Researcher: What surface does this 65-residue minibinder cover on the Rhizopus MULE transposase domain-containing protein?
Target sequence: MDIMKVSKYFSLDSAFGTSSRSNEALYSLAVRHPDTEKEVPVDYLLTNDQSVAPVLEWLKFFRDNCSMQPEQITVDCSIPDADAIRATFGQNCRIQSCFFHVAQCWSRNLATKVKNQPGQYNNTKVIRGNIMSKLQSVMYETIRENVVEKISQLREKWTLVQPKFVKYLGDRWLALKGYKKWSAANVIEEHRNMRTDNYIESWHNQLKSFI
Starting binder: MSLFSLFGRDSSPAEYLEFLRELLEDEAEDVVDDPELIEEILEELEEMRPELVPEFREMLRRARQ

Modeller: A mostly helical patch, where the target's A103, A111, T112 and M132 lie among the positively charged R108, K113, K115, K125, R128 and K164. Every structure and outcome here comes from computation, with no affinity measured. Each mutant is compared with the reference, the best design so far.

Researcher: What do the binder substitutions M1L and F19S do?

Modeller: Predicted binding is weaker. M1, at the N-terminus, rests against the target's S107, R128 and M132, while F19 in helix 1 lies against R108. The mutant cannot be placed reliably. Serine gives up a large nonpolar face, but either substitution could be responsible.

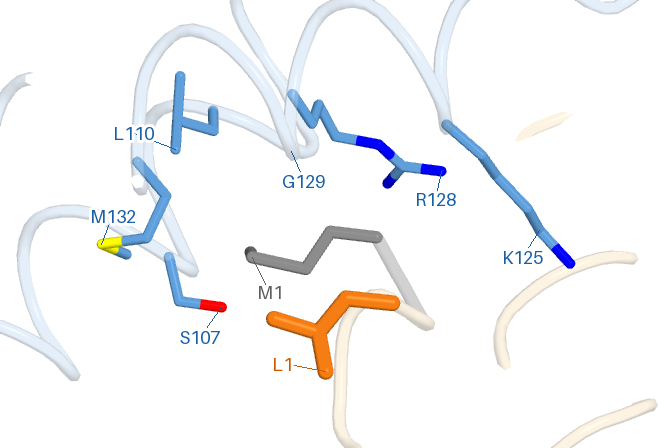
M1L overlaid on the earlier pose near S107, R128 and M132, with the old side chain gray, the new one orange and target residues blue. Dashes in these pictures mark polar contacts in a single prediction; the text goes by what most predictions agree on, which may be fewer bonds.

Researcher: And E27I with E44G?

Modeller: That pair is computed to be unfavorable. The binder's loop residue E27 forms a salt bridge with the target's K113, and E44 in helix 3 forms one with K125. Both charges disappear, and glycine may loosen the helix, though the new pose is too uncertain to tell.

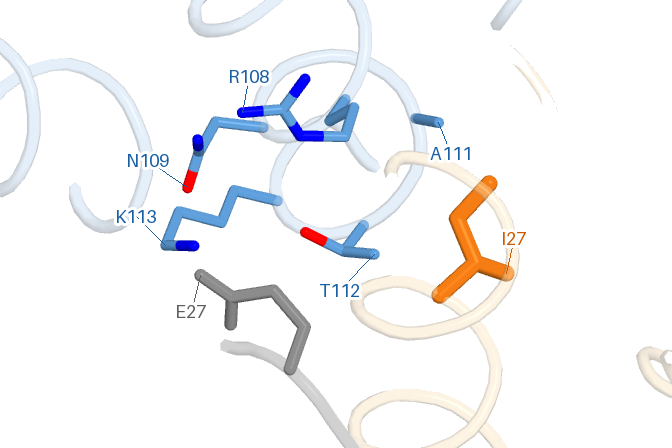
E27I overlaid on the earlier pose near the target's T112 and K113.

Researcher: How about L3I and D26E?

Modeller: They are predicted to boost binding, and this mutant becomes the reference. I3 keeps leucine's contact with the target's A111. In helix 1, D26 only grazes R108, whereas the longer E26 forms a salt bridge with it and a hydrogen bond with N109. That reach plausibly helps, even as the binder's E44 loses its bridge to K125.

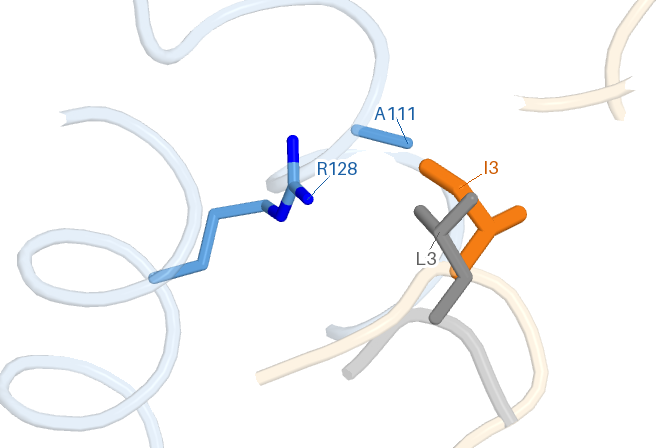
L3I beside the target's A111 and R128.

Researcher: What follows from R9P, E18Q and D30E?

Modeller: Predicted binding is stronger, so all three carry forward. Loop position 9 has no lasting target contact either way, but Q18 in helix 1 newly meets the target's F16. In helix 2, E30 keeps aspartate's bridge to K164 and adds one to K113, plus a hydrogen bond to T112. The binder's F19 also reaches S107. The credit cannot be divided among the substitutions.

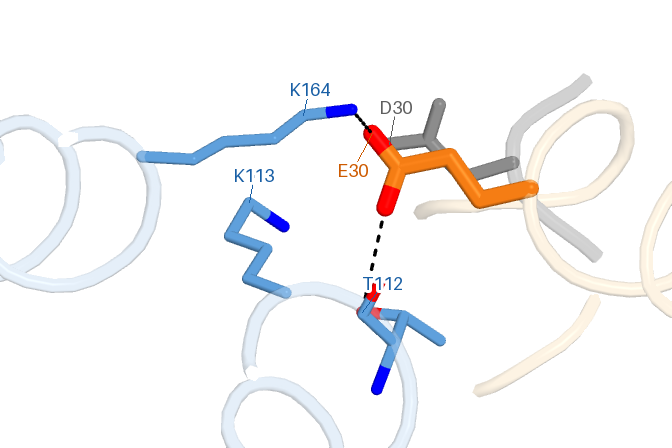
D30E with the target's T112, K113 and K164.

Researcher: What about Q18P with E55Q?

Modeller: These are predicted to diminish binding sharply. Position 55 in helix 4 stays clear of the target. P18 loses the contact with the target's F16, and the binder's E22 loses a salt bridge to R108. Proline may distort helix 1, since it lacks the backbone hydrogen that helices use.

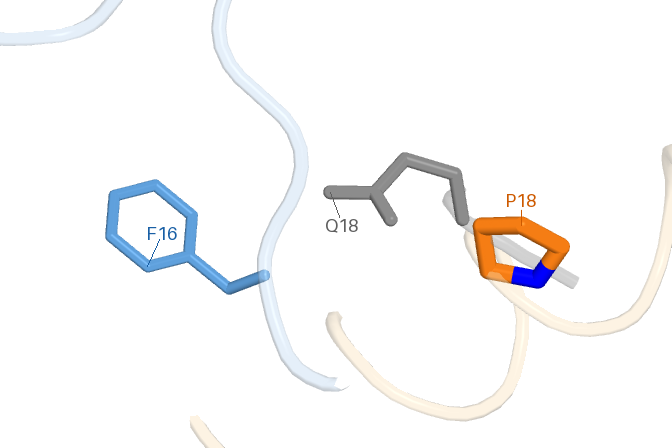
Q18P beside the target's F16.

Researcher: And S12N with F19E?

Modeller: Predicted binding is much weaker. Loop position 12 makes no sustained contact before or after. E19 gains a salt bridge to the target's R108 but leaves S107, while the binder's E22 loses its R108 bridge and I3 leaves A111. Despite new contacts from the binder's S2 and L6, a charge seems a poor replacement for the aromatic ring.

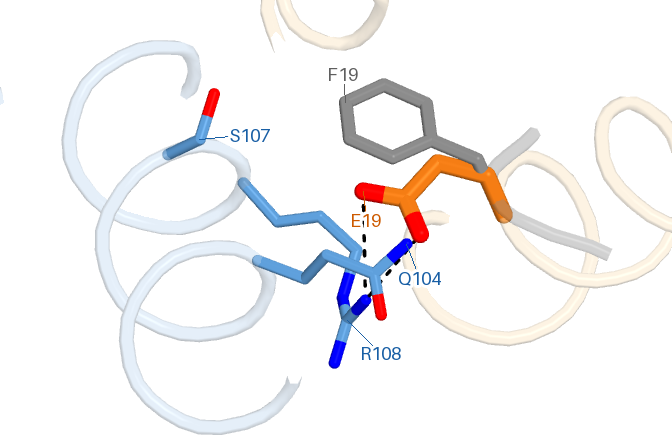
F19E near the target's Q104, S107 and R108.

Researcher: How do F19I and L37E fare?

Modeller: They are computed to be strongly unfavorable, with no dependable pose. Isoleucine is nonpolar but lacks the flat ring that F19 lays against the target's S107 and R108. L37 in helix 3 covers A111 and T112, where burying a charge would probably be costly.

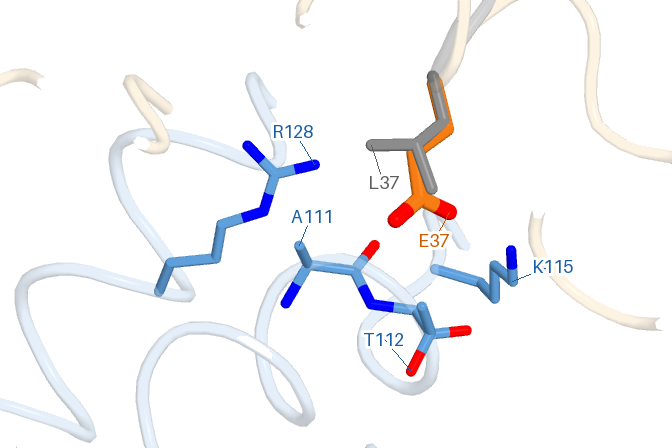
L37E overlaid on the earlier pose near the target's A111 and T112.

Researcher: What happens with L6S, E22W and L23W?

Modeller: Predicted binding is far weaker, and the binder's placement becomes uncertain. In the reference, loop residue L6 covers the target's A103 and Q104, while E22 and L23 in helix 1 meet R108. Serine may leave a gap, and adjacent tryptophans may crowd the arginine.

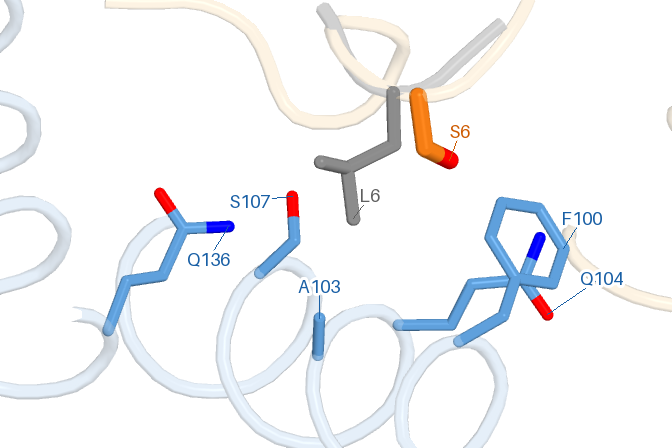
L6S overlaid on the earlier pose near the target's F100, A103 and Q104.

Researcher: And S11L, E15D and E44K?

Modeller: The combination is computed to be highly unfavorable and yields no trustworthy pose. The old contacts explain little: S11 in a loop and E15 in helix 1 have no regular partner, and E44 only brushes the target's K125. Putting lysine near that lysine might cause repulsion.

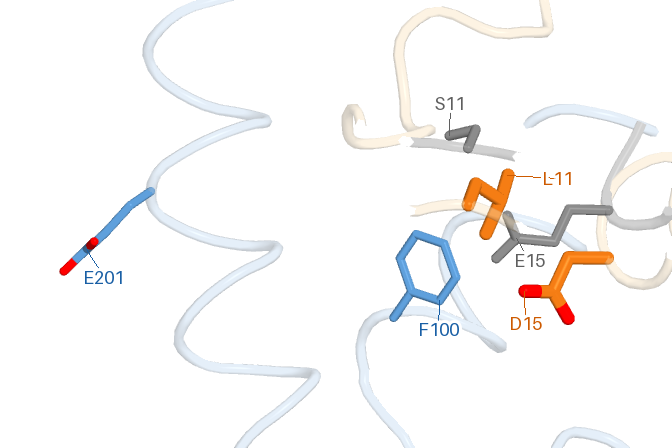
S11L and E15D with the target's F100 and E201.

Researcher: What do M1Q and E22K do?

Modeller: Predicted binding is about the same, so the reference stays. Q1 loses S107 but keeps methionine's backbone hydrogen bond to the target's K125 and its contacts with R128, G129 and M132, adding a backbone hydrogen bond with R128. K22 still lies against R108, now with like charges close, and the binder's I3 leaves A111. The E22 salt bridge may be dispensable, unless Q1 compensates.

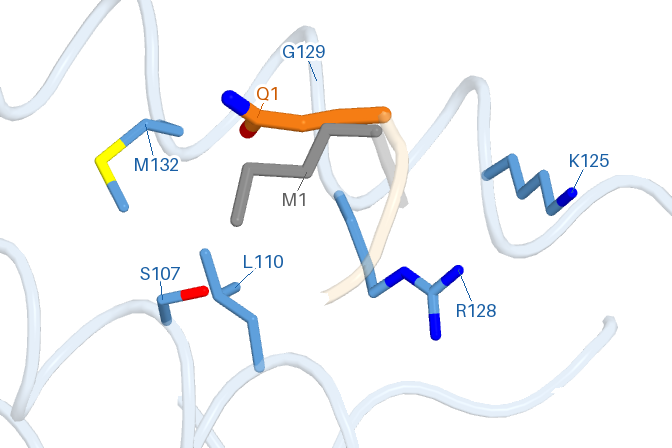
M1Q among the target's K125, R128, G129 and M132.

Researcher: How about E27D and D33E?

Modeller: They are computed to be favorable, and both enter the reference. The shorter D27 keeps the bridge to the target's K113 and adds a hydrogen bond to T112, which suggests a closer fit. Position 33 in helix 2 remains without a stable partner. Elsewhere, the binder's M1 reaches L110 and E26 regains its hydrogen bond to N109, although E30 stops resting on T112.

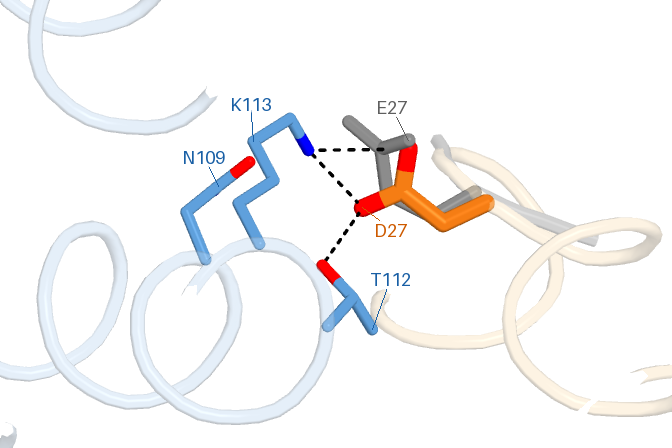
E27D beside the target's N109, T112 and K113.

Researcher: And E30Y with L37V?

Modeller: The pair is predicted to diminish binding greatly. Y30 touches the target's K164 but cannot replace glutamate's salt bridge. The shorter V37 hardly reaches A111 and loses T112. Both charge pairing and nonpolar cover suffer, and either could account for the drop.

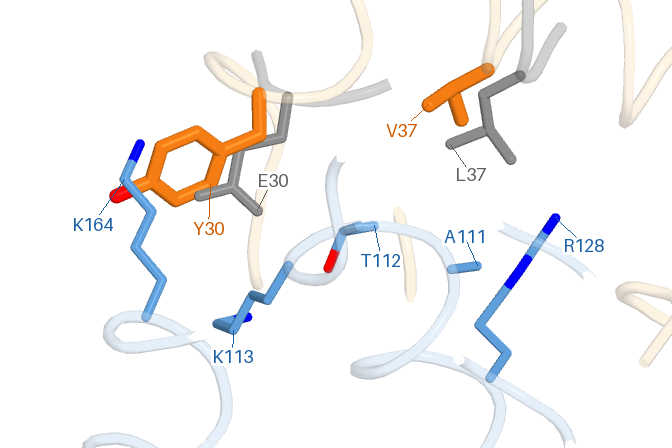
E30Y and L37V near the target's A111, T112 and K164.

Researcher: What comes of R21M, L37D and E40K?

Modeller: Predicted binding is much weaker, without a reliable pose. R21 in helix 1 only skims the target's F16. The helix 3 changes look more consequential: D37 puts a charge where leucine covers A111 and T112, and K40 reverses the charge that pairs with R128 beside K125.

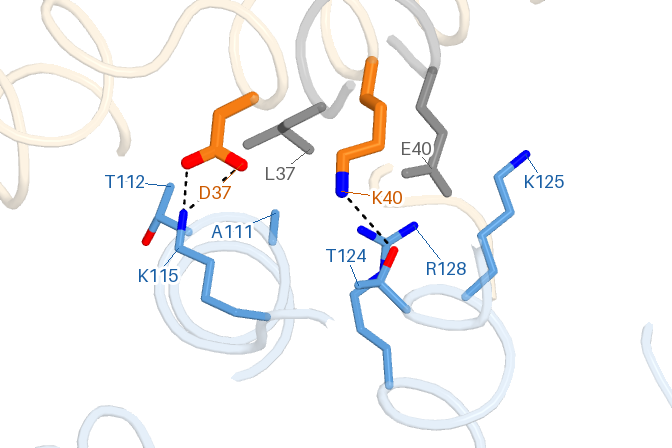
L37D and E40K near the target's A111, T112, K125 and R128.

Researcher: And M1D, L23G and E30Y?

Modeller: These are computed to be very unfavorable, and no clear pose emerges. Aspartate is probably too short to span the target surface from S107 to M132 as methionine does. Glycine removes the side chain covering R108 and T112, and tyrosine again removes the charge facing K164.

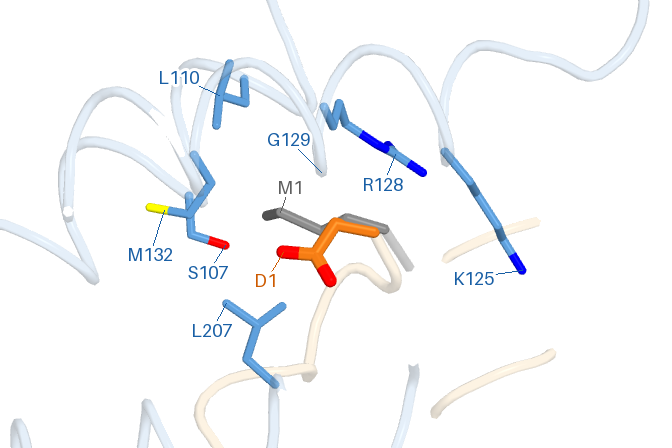
M1D overlaid on the earlier pose near the target's S107, L110, R128 and M132.

Researcher: What about Q18M with D34E?

Modeller: They are predicted to diminish binding. Q18 by now scarcely meets the target's F16, and M18 settles against the target's A15. Loop residue 34 bridges to K115 as either acid. These contacts do not explain the decline.

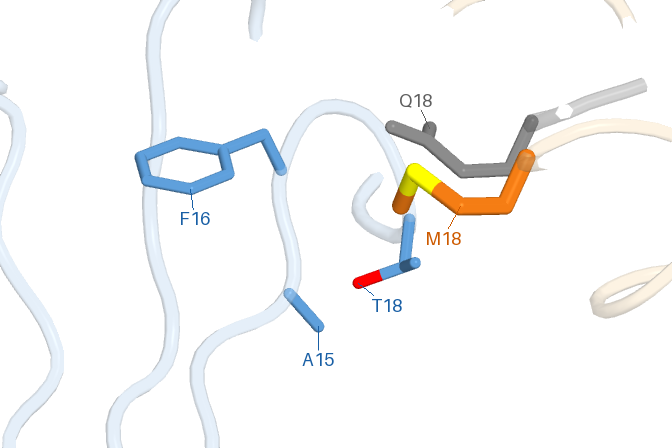
Q18M near the target's A15, F16 and T18.

Researcher: Which design is best overall?

Modeller: The one carrying L3I, R9P, E18Q, D26E, E27D, D30E and D33E. Its predicted binding is far stronger than the starting binder's, with a confidently modelled interface, although the binder's E15 sits near the target's like-charged E201.
Final binder: MSIFSLFGPDSSPAEYLQFLRELLEEDAEEVVEDPELIEEILEELEEMRPELVPEFREMLRRARQ

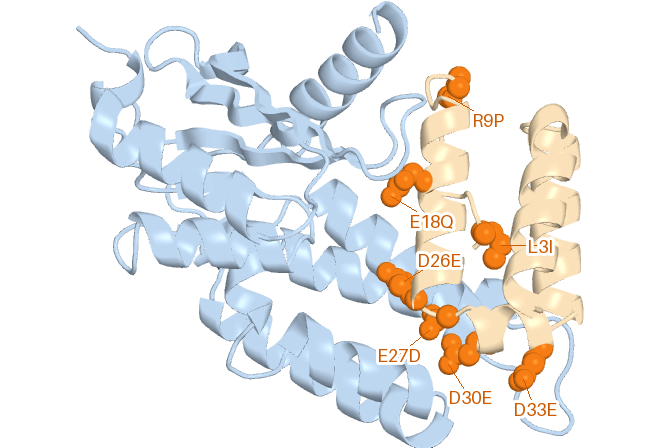
The final complex, with the target pale blue, the binder pale orange and side chains that differ from the start as orange spheres.

Researcher: So what does this target want from a binder?

Modeller: The predictions favor nonpolar packing bordered by acids of suitable length. The binder's I3 and L37 cover the target's A111, L6 covers A103 and Q104, and F19 and L23 lie against R108. Position 1 suits a long, uncharged side chain reaching M132. Among the acids, the binder's E26 pairs with R108, D27 with K113, E30 with K164, D34 with K115 and E40 with R128, while position 22 appears more tolerant of charge.

The predictions argue against replacing F19, shrinking or charging L37, removing the acids at 27, 30 or 40, and putting proline or glycine within the contacting helices. Because substitutions always come in groups here, each preference remains an inference.